The target is a type II toxin-antitoxin system mRNA interferase toxin of the RelE/StbE family.

Target sequence: MLIEWAPAARVQLRQITDYLSDRNPVAALELNRAIEASVLALSRRPHLYRPGRVIGTREMVVHPNYLVVYQVTDNIRVLSVVHARQRYPK

Starting binder sequence: SREELAKELVKAAGKYKKKDKFVYDFFKLIAKFLDEEIIRLALELLKSGKSPKEIQEELAKQDIKDEDHEFIIEKWQSRMEREERRRRQ

Predicted starting complex, target first:
């Protein structure tokens, strides 16, 4: 299965890592590595994680403070990267 | 060895520790996470007297398919651009 990133998810990841890198560059790189690795692993186990708050999506906890919201179709589609306490869908 | 080069890079970057801490932090990030060949290039450029901007630009020219490399260079470039805008304003 291929991994597709929605533009909004790329923007959200960039914003999170920009904020963190200004304060702790090592933590920012480690978070980015963890998210990328976890997303890549979804191709092997696309249904491992719980259903998301939006019907047809799933939530992957990659870090205590961050979730990846994704969808399984013919491919893995990463829809958003959000803070764990962020209210979504807004 | 990679370890020895990494230690040398951090030592050489120490001149930025107090005057441009984000530059020092990015050299530490390079030393910790990137491959020996990139660490060696960064060290050579730093020892030759290149500026942080010149070093960032040269590292960005490397055609390396490494997500850590791309991440570090992007964040360094973004931070330098923000610092340039702040100094003009």
């Amino acid at each position: 299965m291929l991994i597709e990133w929605a533009p909004a998810a790329r923007v959200q990841l960039r914003q999170i890592t920009d904020y963190l890198s200004d304060r702790n560059p090592v933590a920012a790189l480690e978070l980015n590595r963890a998210i990328e690795a976890s997303v890549l692993a979804l191709s092997r186990r696309p249904h491992l994680y719980r259903p998301g708050r939006v019907i047809g999506t799933r939530e992957m906890v990659v870090h205590p403070n961050y979730l990846v919201v994704y969808q399984v179709t013919d491919n893995i589609r990463v829809l958003s990267v959000v803070h764990a306490r962020q209210r979504y869908p807004k | 060895s990679r370890e020895e080069l990494a230690k040398e890079l951090v030592k050489a970057a120490g001149k930025y520790k107090k005057k441009d801490k984000f530059v020092y932090d990015f050299f530490k990030l390079i030393a910790k996470f990137l491959d020996e060949e990139i660490i060696r290039l960064a060290l050579e450029l730093l020892k030759s007297g290149k500026s942080p901007k010149e070093i960032q630009e040269e590292l960005a020219k490397q055609d390396i398919k490494d997500e850590d490399h791309e991440f570090i260079i992007e964040k360094w470039q973004s931070r330098m651009e923000r610092e340039e805008r702040r100094r003009r304003q």

All structures and outcomes described here are computed predictions rather than measurements, and real binding may differ.

## Variant 1: E67K and S78R

Binder E67 lies near the like-charged target E36, and binder S78 only grazes target D18. Is predicted binding gained or reduced with E67K and S78R?

Gained, and the variant becomes the reference, the design that later mutations build on. R78 forms a salt bridge with target D18 despite the nearby target R14, while K67 makes no lasting contact. The new charge pair, relief of the repulsion with E36, or both may be responsible.

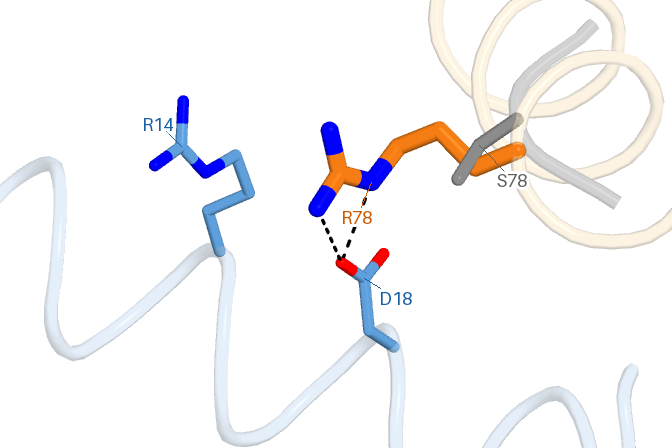
S78R is shown with target R14 and D18, with the old side chain in gray, the new one in orange and target residues in blue. Each close-up shows one of several predicted models, with close polar atoms joined by dashes; the text counts only contacts that most of the models share.

## Variant 2: K32W and R78D

Binder K32 brushes target V26, and binder R78 pairs with target D18. How should a variant with K32W and R78D rank against the reference in predicted binding?

Far below it. The binder can no longer be placed reliably on the target. An aspartate facing D18 may be repelled, and the bulky tryptophan may fit poorly, but this variant cannot separate the two effects.

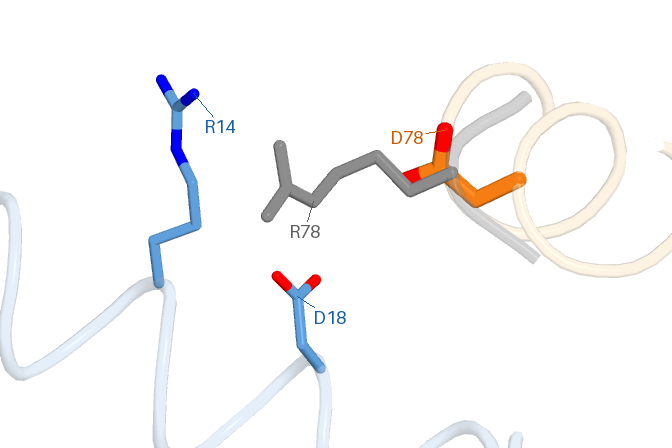
R78D is shown with target R14 and D18.

## Variant 3: F71L

Binder F71, on helix 5, nestles among target T17, A28, L29 and N32. Is the interaction likely to be reinforced by F71L?

No, it is predicted to be severely undermined, and no dependable bound arrangement emerges. Leucine is still hydrophobic, but it is probably too small to cover the surface that the phenyl ring spans.

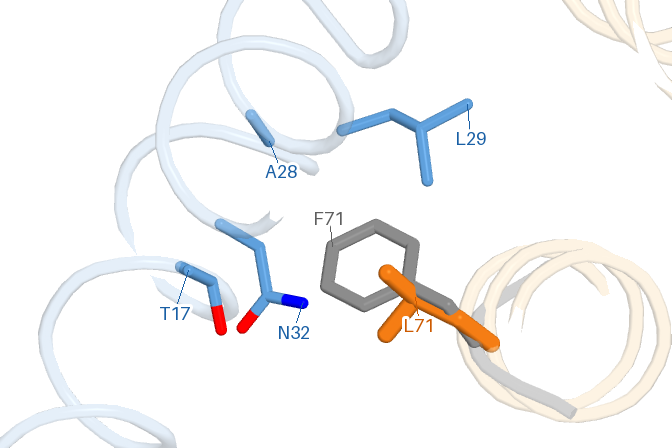
F71L is shown with target T17, A28, L29 and N32.

## Variant 4: K61S

Binder K61 sits on helix 4 and has no consistent contact with the target. Is modelled binding gained or reduced with K61S?

Neither; it is essentially unchanged, and the reference keeps K61. Serine also stays clear of the target, which likely explains why losing the charge matters so little.

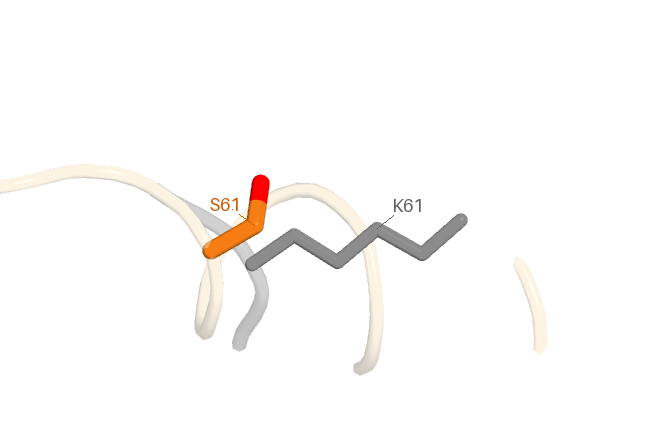
K61S is shown, with no target residue near enough to be drawn.

## Variant 5: F71L and R78K

Binder F71 rests against target T17, A28, L29 and N32, while binder R78 bridges to target D18. Where should a variant with F71L and R78K rank in expected binding?

Far below the reference, with no trustworthy model of the complex. F71L alone causes a large loss too, so this says little about whether lysine can stand in for arginine at position 78.

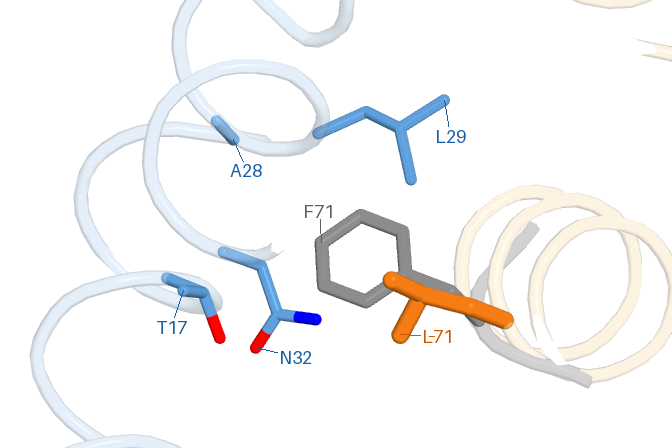
F71L is shown among target T17, A28, L29 and N32.

## Variant 6: L29R

The binder's own L29, on helix 2, leans on target P25 and V26. Is L29R likely to reinforce the interaction?

No, the prediction is much weaker, and the binder's position becomes uncertain. Proline and valine offer a nonpolar surface that suits leucine, and they probably cannot compensate an arginine for the water it would have to shed.

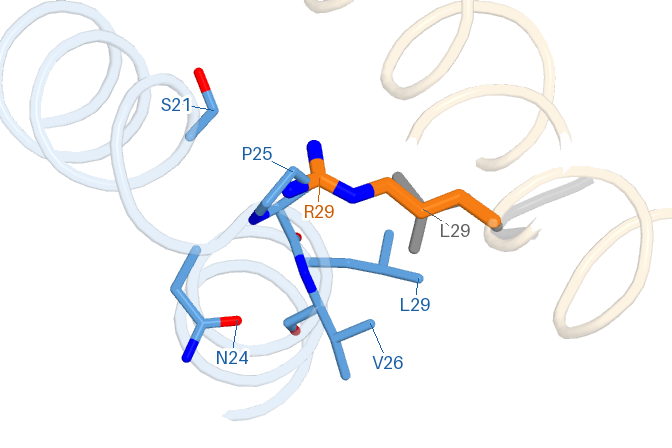
Binder L29R is laid onto the reference pose, beside target S21, N24, P25, V26 and L29.

## Variant 7: K75R

Binder K75 lies along target T17, D18 and S21, with hydrogen bonds to T17 and the target R14 backbone and a salt bridge to D18. Is predicted binding gained or reduced with K75R?

Reduced. Arginine keeps the T17 hydrogen bond and the salt bridge but loses the backbone bond and the close packing, and contacts gained elsewhere do not make up for it. The charge is the same, so this spot seems to prefer the slimmer shape of lysine.

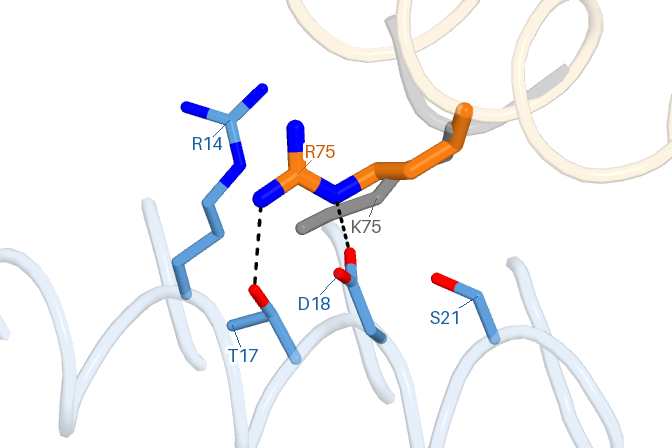
K75R is shown with target R14, T17, D18 and S21.

## Variant 8: R78D

Binder R78 pairs with target D18 and lies near the positive target R14. How should R78D alone rank in computed binding?

Below the reference. Aspartate pairs with R14, as binder E74 now does, but it faces the like charge of D18. Pairing with D18 appears to be the more valuable option. The loss is milder than in variant 2, suggesting that K32W adds to the damage there.

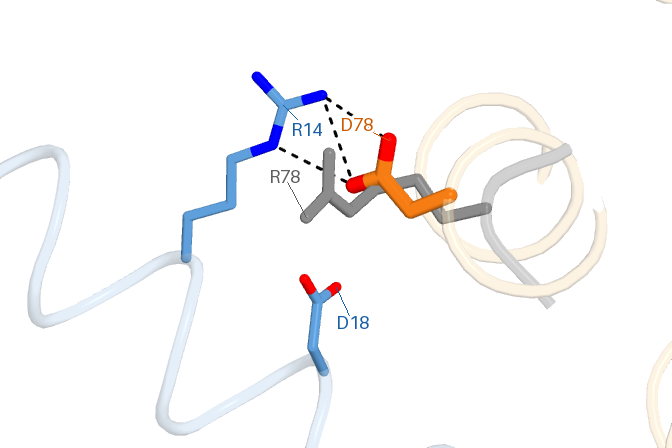
R78D is shown beside target R14 and D18.

## Variant 9: R79V

Binder R79 lies against target D22, forming a salt bridge and a hydrogen bond to its backbone. Is the interaction likely to be reinforced by R79V?

Yes, it is predicted to be reinforced, and V79 joins K67 and R78 in the new reference. Valine only skims target S21 and D22, and binder D68 and K75 lose some contacts. However, binder F22 now meets target D22 and P25, and binder F26 also reaches P25. The smaller side chain may let these helix 2 rings settle onto the target.

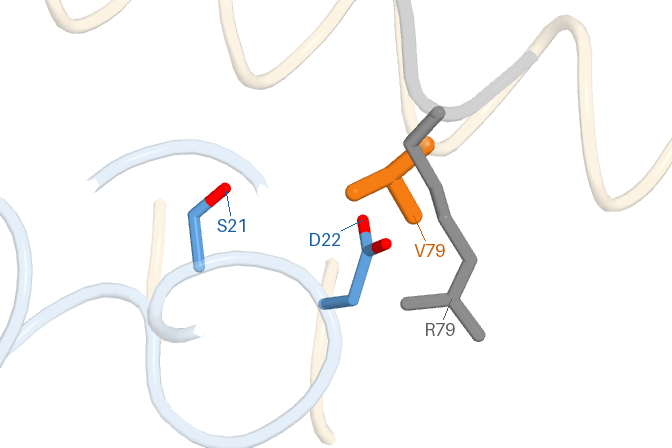
R79V is shown with target S21 and D22.

## Variant 10: F22Y and D68H

Binder F22 covers target D22, R23 and P25, and binder D68 forms a salt bridge with target R33. Is expected binding gained or reduced with F22Y and D68H?

Reduced. Y22 holds no steady contact, and H68 touches R33 without the salt bridge. Either the lost ring packing or the lost charge pair could account for the drop.

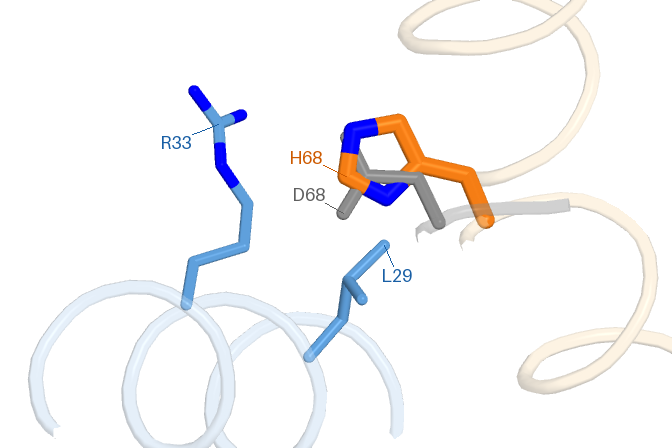
D68H is shown with target L29 and R33.

## Variant 11: F22Y and F26R

Binder F22 and F26 both rest on target P25, with F22 also touching target D22 and R23. Where should a variant with F22Y and F26R rank in predicted binding?

Below the reference. Y22 only grazes target S21 and D22, and R26 hydrogen-bonds to S21, so neither covers P25. Losing that nonpolar contact is a plausible cause. F22Y is shared with variant 10, but neither variant isolates its effect.

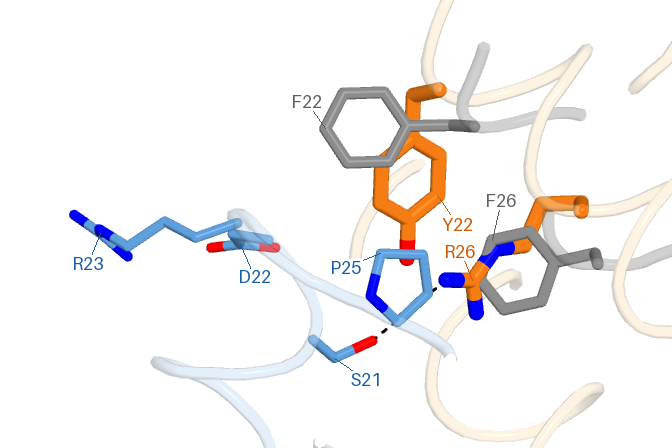
F22Y and F26R are shown with target S21, D22, R23 and P25.

## Variant 12: D68I

Binder D68, on helix 5, sits against target R33 and pairs with its charge. Is D68I likely to reinforce the interaction?

No, it is expected to undermine it badly, and the model finds no convincing placement for the binder. Isoleucine offers no counter-charge to the arginine, which is probably part of the cost.

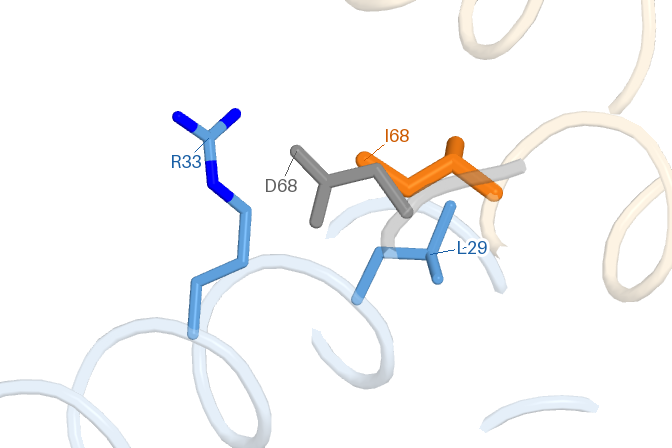
D68I is shown with target L29 and R33.

## Variant 13: F33Y

Binder F33, on helix 2, presses against target L29 and R33. Is modelled binding gained or reduced with F33Y?

Gained, and Y33 is carried into the reference. The ring keeps both contacts and now also touches target E30, with which it forms a hydrogen bond. The likely benefit is that the hydroxyl finds a polar partner without sacrificing the existing packing.

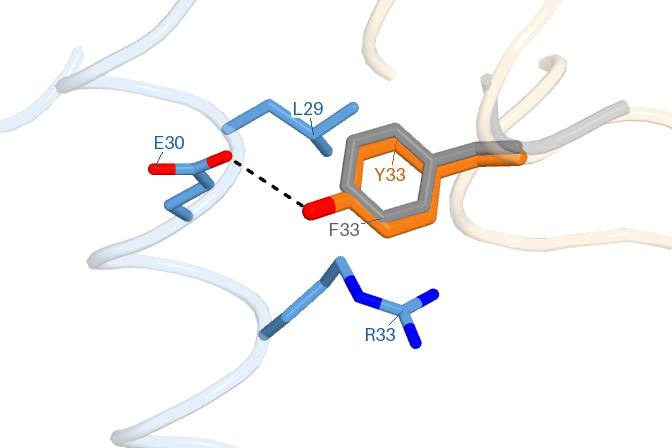
F33Y is shown with target L29, E30 and R33.

## Variant 14: F71L

With V79 and Y33 in place, binder F71 still contacts target T17, A28, L29 and N32. How should F71L rank against this reference in predicted binding?

Far below it. This time the complex can be modelled, and leucine reaches target L29 and N32 but not T17 or A28. That supports the idea that this patch needs the breadth of the ring.

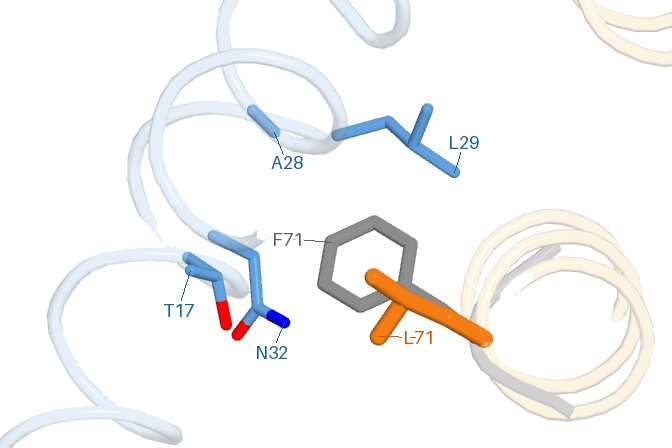
F71L is shown against target T17, A28, L29 and N32.

## Variant 15: R78F

Binder R78 now forms salt bridges with both target D18 and D22. Is the interaction likely to be reinforced by R78F?

No, it is predicted to weaken. Phenylalanine still lies against D18 but can pair with neither acid, and binder R82 loses its packing and backbone hydrogen bond with D22. Together with R78D, this suggests that positive charge matters here and that bulk cannot replace it.

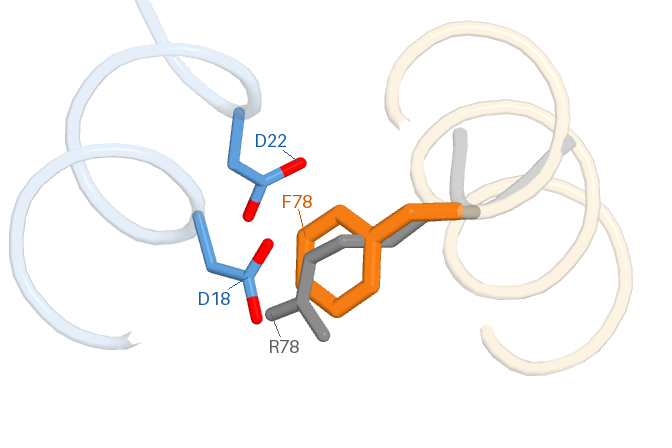
R78F is shown with target D18 and D22.

## Variant 16: K32V

In the current reference, binder K32 forms a salt bridge with target E30. Is computed binding gained or reduced with K32V?

Reduced. Valine makes no lasting contact, and binder Y33 also loses its packing against E30. The long, charged lysine may both attract the glutamate and hold it beside the tyrosine.

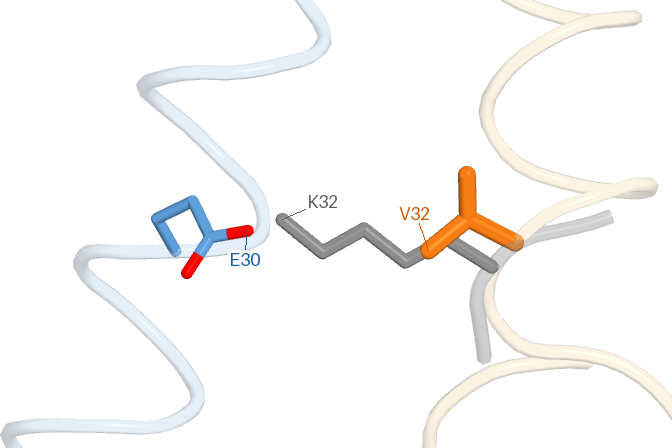
K32V is shown with target E30.

## Variant 17: D68Y

Binder D68 still rests against target R33 in a salt bridge. Where should D68Y rank in expected binding?

Far below the reference. Tyrosine touches target L29 and R33 and hydrogen-bonds to R33, but the salt bridge is gone. Every variant that replaces this aspartate fares worse, which points to its negative charge being worth more than added contact.

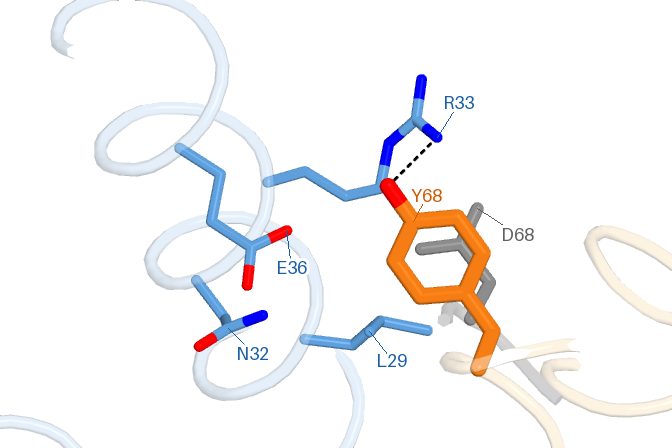
D68Y is shown with target L29, N32, R33 and E36.

## The overall best design

Which design ranks highest?

Variant 13, which carries E67K, S78R, R79V and F33Y. It is predicted to bind far better than the starting design, and its interface is modelled with confidence.

Final binder sequence: SREELAKELVKAAGKYKKKDKFVYDFFKLIAKYLDEEIIRLALELLKSGKSPKEIQEELAKQDIKDKDHEFIIEKWQRVMEREERRRRQ

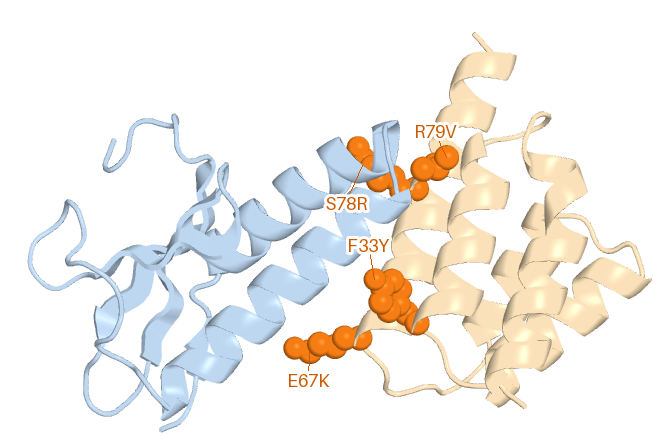
The whole final complex is shown with the target in pale blue, the binder in pale orange and the side chains that differ from the start as orange spheres.

## What the target wants

What do the predictions favor in a binder?

They favor a nonpolar center flanked by matched charges, presented by binder helices 2 and 5. At the center, binder F71 spans target T17, A28, L29 and N32, and binder L29 covers target P25, V26 and L29. Binder F22 and F26 add rings around target P25, apparently helped by valine in place of arginine at position 79.

Around that center, they favor aspartate at binder position 68 for target R33, lysine at 75 for target T17 and D18, and arginine at 78 for target D18 and D22. Target E30 is best served by binder K32 and Y33. Binder K67 and R82 pair with target E36 and D22, respectively, in the final model, though neither is tested alone.

The largest predicted losses from single mutations come from shrinking binder F71 to leucine, putting arginine at binder position 29, and replacing binder D68 with isoleucine or tyrosine. The predictions also argue against removing the positive charge at binder position 32 or 78, and against even the conservative swap of lysine for arginine at 75.